Scientist: The target is an IS110 family transposase from Vibrionaceae.

Target sequence: MFKNPTIAIDLAKNSFQVCKMNRQGKIEYNRSINRKALIELLGKHEPVLVAMEACAGSHYWGRLARKHGHQVKVIQTRFVKGLQIKQKTDKNDANAIAIAAQLDQIQSCIVLTEEEQGLQSLHRVRSASRATNRFDEPN

Starting minibinder: SSDEEEAKMVRVVGKMAKKTMQNYRKSRGKSPNPEDDEDEEAAAEDALIMRLIIQAALIQYLNDNQ

A model of the two together, with the target as the first chain:
Amino acid sequence: MFKNPTIAIDLAKNSFQVCKMNRQGKIEYNRSINRKALIELLGKHEPVLVAMEACAGSHYWGRLARKHGHQVKVIQTRFVKGLQIKQKTDKNDANAIAIAAQLDQIQSCIVLTEEEQGLQSLHRVRSASRATNRFDEPN
Amino acid sequence: SSDEEEAKMVRVVGKMAKKTMQNYRKSRGKSPNPEDDEDEEAAAEDALIMRLIIQAALIQYLNDNQ
């Protein structure tokens, strides 16, 4: 049972489901916020563990969270899907990320720098890049 | 807390974990029974996932009952 306060984020296009788990493992809140509010949350919140599912967007949000002093855990989709205890809803998806973040056996995917991500994809496309194992390799 | 409270927790967590594991295996096109696996690599993956599911179900149970 983990003791690290965690902000889990289900990354989406227009709204972001944010689930905060306290040091006792209890959910403090689980709500939808917009992009501006998420940026402000990460900038104002004291350092915590910020967790999200691996996707193309997780590099940007991971970098932003690290810039503000947060520890980042990017979780492979297979673990997020495998740990869906409850029915699939936005709130339950964010809850699954928060729970998965507590499990030491799940290692974080890497977070690429802007330069590395730019080199990896020179032709900007709006689809997520999900090259298996490339996100797990050390930078 | 009583023996009855602990017994309830074990029963509920066990049910959650079993259902979650069945759903996970169904999503991968497998039978709900892990004993049907013939592939050693698939069995090892499922064993890891099952350990994770049990931990996750316990966390979920504690959140639901606090």
């Amino acid at each position: 049972m983990f003791k690290n306060p965690t902000i889990a984020i289900d990354l989406a296009k227009n709204s972001f489901q944010v689930c905060k788990m306290n040091r006792q493992g209890k959910i403090e809140y689980n709500r939808s916020i917009n992009r501006k509010a998420l940026i402000e949350l990460l900038g104002k919140h004291e350092p915590v563990l910020v967790a999200m599912e691996a996707c193309a967007g997780s590099h940007y949000w991971g970098r932003l969270a690290r810039k503000h002093g947060h520890q980042v855990k990017v979780i492979q989709t297979r673990f997020v899907k495998g740990l869906q205890i409850k029915q699939k809803t936005d709130k339950n998806d964010a809850n699954a990320i928060a729970i998965a973040a507590q499990l030491d056996q799940i290692q974080s995917c890497i977070v690429l720098t802007e330069e590395e991500q730019g080199l990896q994809s020179l032709h900007r496309v709006r689809s997520a890049s999900r090259a298996t194992n490339r996100f797990d390799e050390p930078n | 807390s009583s023996d009855e409270e602990e017994a309830k927790m074990v029963r509920v967590v066990g049910k959650m974990a079993k259902k979650t594991m069945q759903n996970y295996r169904k999503s991968r096109g497998k039978s709900p029974n892990p004993e049907d696996d013939e592939d050693e690599e698939a069995a090892a993956e499922d064993a890891l996932i099952m350990r994770l599911i049990i931990q996750a179900a316990l966390i979920q149970y504690l959140n639901d009952n606090q």

Colleague: All structures and outcomes here are computed predictions, not measurements.

Scientist: Is swapping the binder's alanine 57 to leucine and glutamine 60 to arginine favourable?

Colleague: No, it is predicted to be very unfavourable. In the binder's second helix, Ala57 grazes the target's Ile85, while Gln60 lies against Ile85, Lys86 and Ile99 and hydrogen-bonds to Asn95. The variant has no reliable placement, perhaps because arginine puts positive charge beside Lys86.

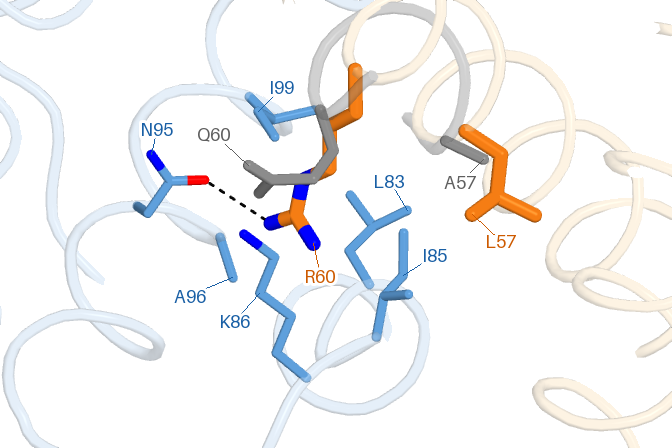
Arg60 and Leu57 near target Ile85, Lys86 and Asn95, with old side chains gray, new ones orange and target residues blue. Here and below, any dashes link polar atoms that lie close in one sampled model; some don't hold up in repeat predictions, and the text doesn't count them.

Scientist: Might leucine 52 to phenylalanine with asparagine 63 to histidine be expected to bind more poorly?

Colleague: Yes, much poorer binding is expected. Leu52 nestles among the target's Phe79, Leu103, Gln105 and Ile106, and Asn63 hydrogen-bonds to its backbone at Gly25 and Ile27. Either ring might fit badly, but the docking is too uncertain to tell.

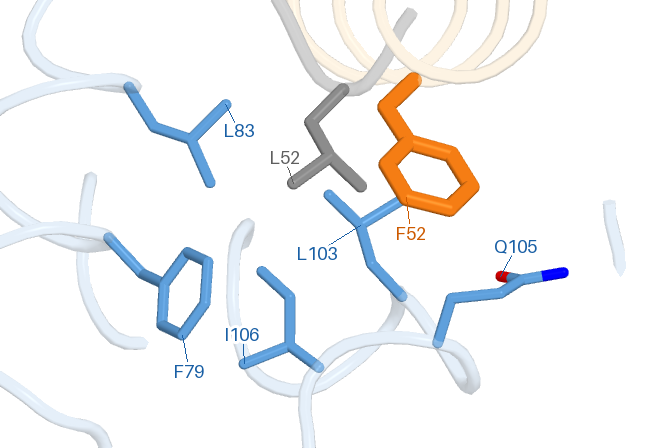
Phe52 near target Phe79, Leu103 and Ile106.

Scientist: Does leucine 52 to histidine with alanine 57 to glutamine gain or lose predicted affinity?

Colleague: It loses a great deal of predicted affinity, with no trustworthy pose. Polar histidine plausibly suits Leu52's largely greasy site poorly, though glutamine beside the target's Ile85 could also contribute.

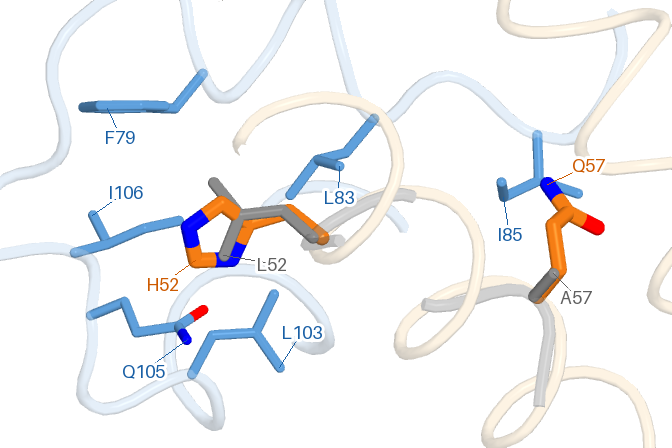
His52 and Gln57 overlaid on the starting pose, near target Phe79, Ile85 and Leu103.

Scientist: Rank asparagine 63 to glutamine plus aspartate 64 to glutamate against the starting design.

Colleague: The variant appears stronger in the prediction and becomes the current lead. Both side chains, late in the second helix, grow longer. Gln63 keeps the bond to the target's Gly25 backbone, now rests against Ile27, and bonds to Asn95, which Gln60 releases. Glu64 preserves the salt bridge to the target's Lys86. The extra reach may be what helps.

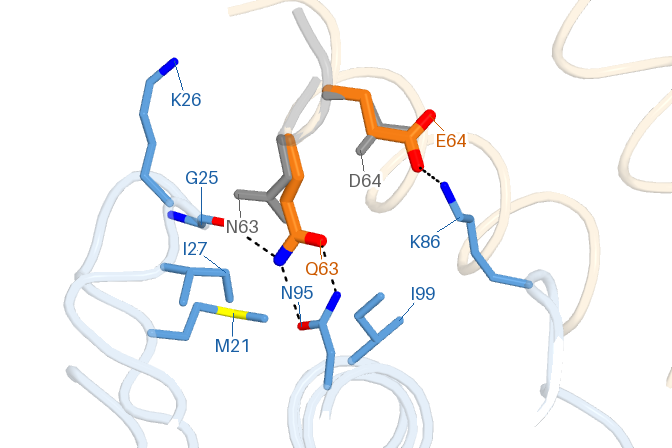
Gln63 and Glu64 near target Gly25, Ile27, Lys86 and Asn95.

Scientist: Would glutamine 63 to aspartate and glutamate 64 to lysine be expected to raise or lower binding?

Colleague: They are predicted to lower it sharply, and no dependable pose emerges. Aspartate lacks glutamine's reach and hydrogen-bond donor, while lysine would replace attraction to the target's Lys86 with repulsion.

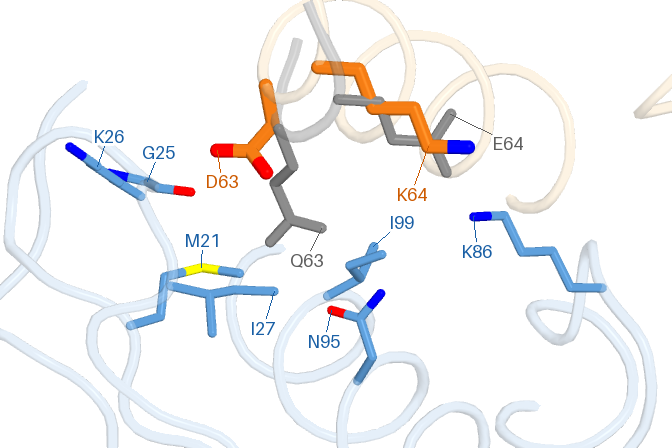
Asp63 and Lys64 near target Gly25, Lys86 and Asn95.

Scientist: Are methionine 16 to tryptophan and threonine 20 to tryptophan going to make predicted binding worse?

Colleague: Yes, far worse in the prediction. Both original residues reach the target's Ile85 from the first helix. Trp16 makes no lasting contact. Trp20 touches Leu83 and Ile85, but the binder's Leu52 and Ile53 lose Leu83, and Ala56 loses Ile85. The bulk may push the second helix away.

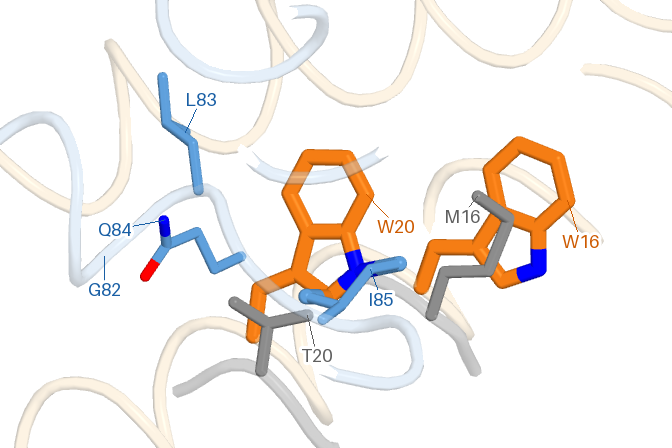
Trp16 and Trp20 near target Leu83 and Ile85.

Scientist: Is isoleucine 49 to methionine with isoleucine 59 to methionine a favourable change?

Colleague: Yes, it is predicted to be favourable, and this is now the current lead. Met49 retains the contact with the target's Phe79. Ile59 meets the target's Phe2 and Ile99, whereas Met59 spans Met1, Ile99 and Gln102. The binder's Leu58 also gains Met1, and Gln66 bonds to the Gln24 backbone. A flexible, unbranched chain may fit better, though either swap could be responsible.

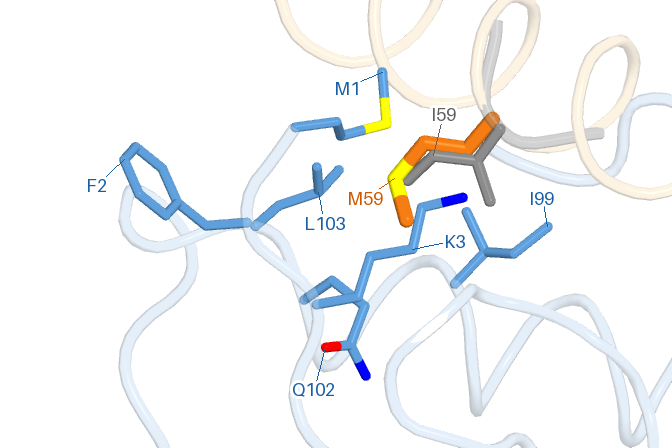
Met59 near target Met1, Ile99 and Gln102.

Scientist: Might glutamine 55 to leucine with glutamate 64 to tryptophan be expected to bind more poorly?

Colleague: Yes, a large drop is expected. Leu55 meets the target's Leu103 just as glutamine does, but Trp64 only brushes Lys86 and cannot form the salt bridge, a plausible cause. The binder's Ala56 and Gln60 also lose Ile85.

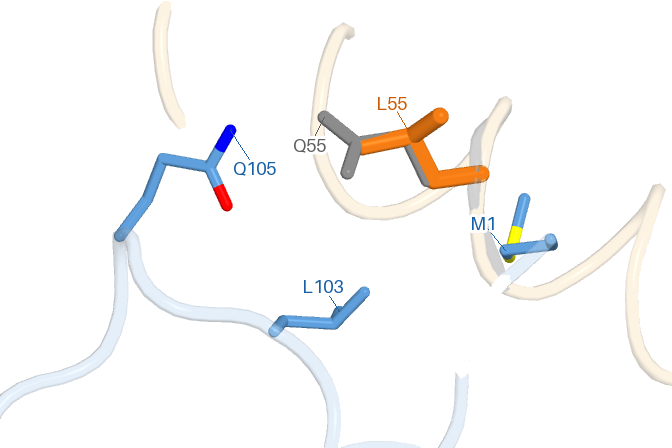
Leu55 near target Leu103 and Gln105.

Scientist: Does methionine 16 to phenylalanine with methionine 59 to tyrosine gain or lose computed affinity?

Colleague: It loses predicted affinity. Phe16 still lies against the target's Ile85, and Tyr59 keeps methionine's partners while adding Leu103. These contacts don't explain the decline.

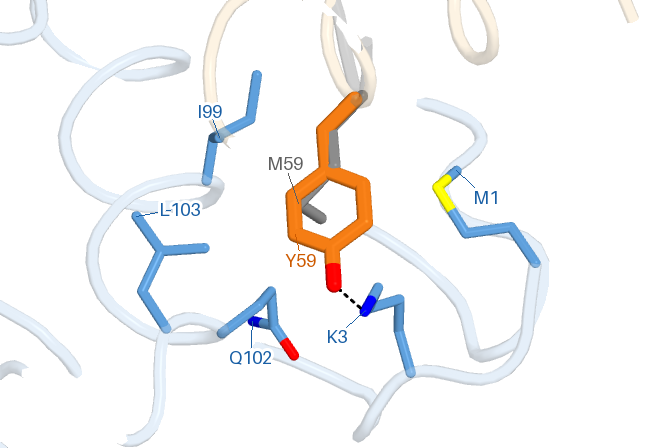
Tyr59 near target Met1, Ile99, Gln102 and Leu103.

Scientist: Rank alanine 56 to isoleucine plus glutamine 60 to aspartate against the current lead.

Colleague: The lead is predicted to bind much more strongly. Ala56 sits against the target's Leu83 and Ile85, and isoleucine adds Ile99, Ala100 and Leu103. Asp60 gains a salt bridge to Lys86 but gives up Ile99. Despite the added contacts, crowding at 56 or burying charge at 60 may be costly.

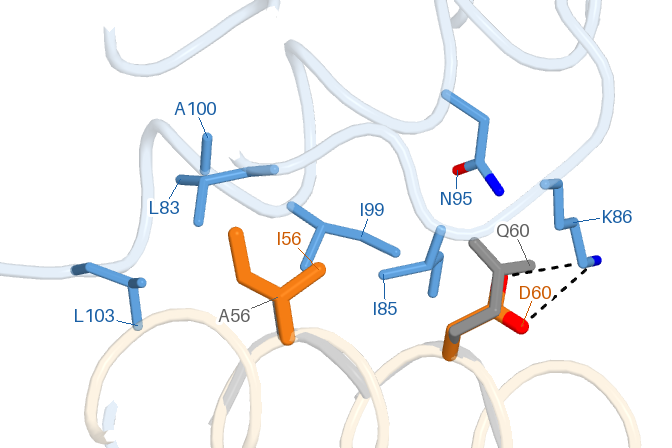
Ile56 and Asp60 near target Leu83, Ile85, Lys86 and Ile99.

Scientist: Would threonine 20 to serine and methionine 59 to isoleucine be expected to raise or lower binding?

Colleague: Lower it, according to the prediction. Without threonine's methyl group, Ser20 hardly reaches the target's Ile85. Ile59 returns to Phe2 and Ile99, giving up Met1 and Gln102. The binder's Ala56 and Gln60 lose Ile85 too, suggesting a looser fit.

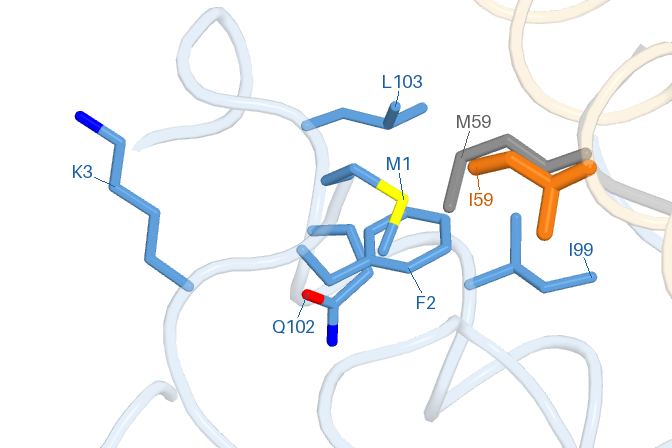
Ile59 near target Met1, Phe2 and Ile99.

Scientist: Is alanine 56 to glutamate with glutamine 66 to leucine predicted to bind worse?

Colleague: Yes, far worse by prediction, with no credible placement. Glutamate would bring charge against the target's hydrophobic Leu83 and Ile85. Leucine at the binder's tail also lacks the amide that can bond to the target's Gln24 backbone.

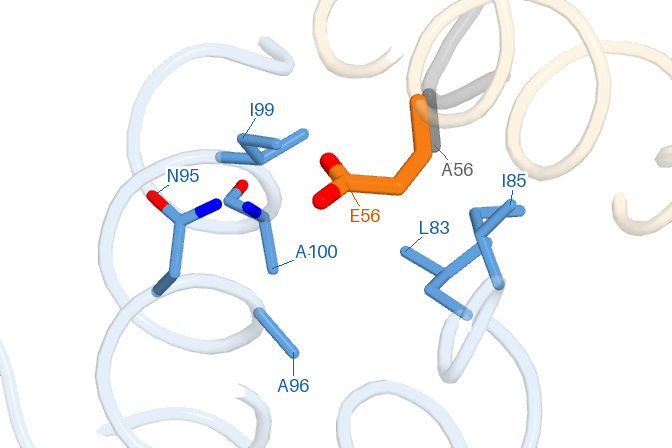
Glu56 overlaid on the lead's pose, near target Leu83, Ile85 and Ile99.

Scientist: Is methionine 16 to tyrosine with leucine 48 to serine favourable?

Colleague: It is predicted to be neutral, so the lead stays. Tyr16 keeps the target's Ile85 and adds a hydrogen bond to Lys86. Neither leucine nor serine at 48 makes consistent target contact. Both positions seem to allow some variation.

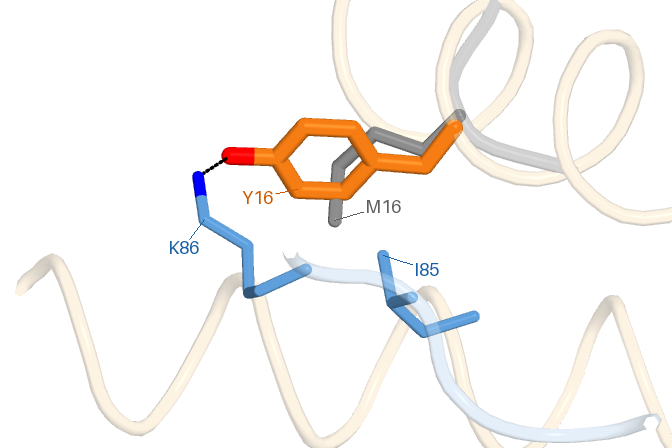
Tyr16 near target Ile85 and Lys86.

Scientist: Might threonine 20 to tyrosine with leucine 48 to methionine be expected to bind more poorly?

Colleague: Yes, much poorer binding is expected. Tyr20 still meets the target's Ile85 and Met48 gains Phe79, but the binder's Ile53 loses Leu83, while Ala56 and Gln60 lose Ile85. As with tryptophan, a ring at 20 may displace the second helix.

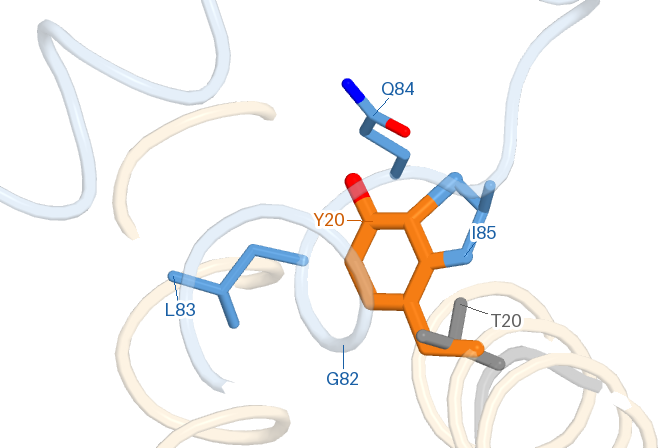
Tyr20 near target Leu83 and Ile85.

Scientist: Does methionine 59 to asparagine with glutamine 66 to asparagine gain or lose modelled affinity?

Colleague: It loses heavily in predicted affinity. Short, polar Asn59 trades the target's Met1, Ile99 and Gln102 for Phe2, and Asn66 only skims Gln24, without the backbone bond. Both may simply fall short.

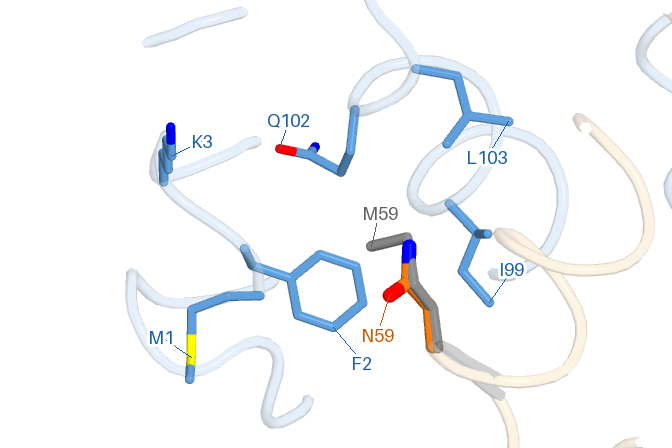
Asn59 near target Met1, Phe2 and Ile99.

Scientist: Rank threonine 20 to asparagine plus alanine 56 to tryptophan against the current lead.

Colleague: The lead looks far stronger in the prediction. Asn20 keeps the target's Ile85 and bonds to the Leu83 backbone, and Trp56 adds Gln84 and Ile99. However, the binder's Leu58 loses Met1 and Gln60 loses Ile85. Tryptophan may wedge the surfaces apart.

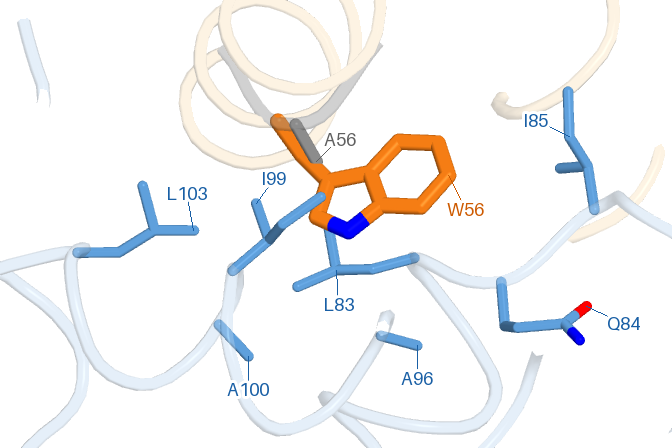
Trp56 near target Leu83, Gln84, Ile85 and Ile99.

Scientist: Which design comes out best, and what does this target want?

Colleague: The best carries Met49, Met59, Gln63 and Glu64, and is predicted to bind far better than the start, with a confident interface.

Final sequence: SSDEEEAKMVRVVGKMAKKTMQNYRKSRGKSPNPEDDEDEEAAAEDALMMRLIIQAALMQYLQENQ

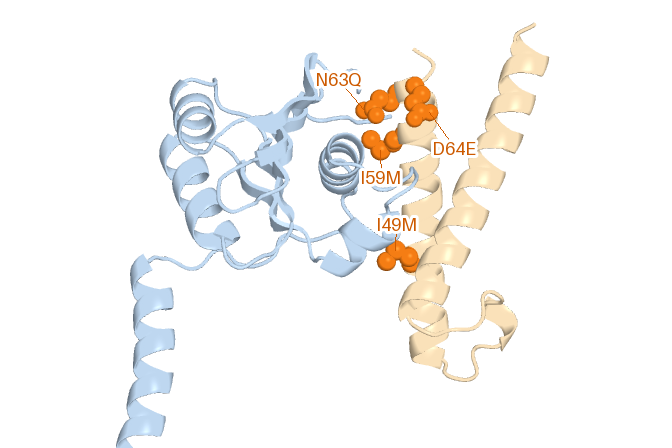
The final complex, with the target pale blue, the binder pale orange and the changed side chains as orange spheres.

Colleague: The predictions favour a binder whose second helix lays nonpolar side chains along the target: Met49 and Leu52 at Phe79, Ile53 at Leu83, a small Ala56 against Leu83 and Ile85, and flexible Met59 across Met1 and Ile99. From the first helix, the binder's Met16 and compact Thr20 cover Ile85.

Polar binder residues complete the interface. Glu45 and Glu64 pair with the target's Arg78 and Lys86, neutral Gln60 lies beside Ile85 and Ile99, and Gln63 and Gln66 reach the backbone at Gly25 and Gln24.

The predictions argue against rings at binder positions 20 and 52, larger residues at 56, a short polar residue at 59, and positive charge facing the target's Lys86. Since the swaps come in pairs, each of these preferences is an inference, and extra contacts alone do not guarantee better predicted binding.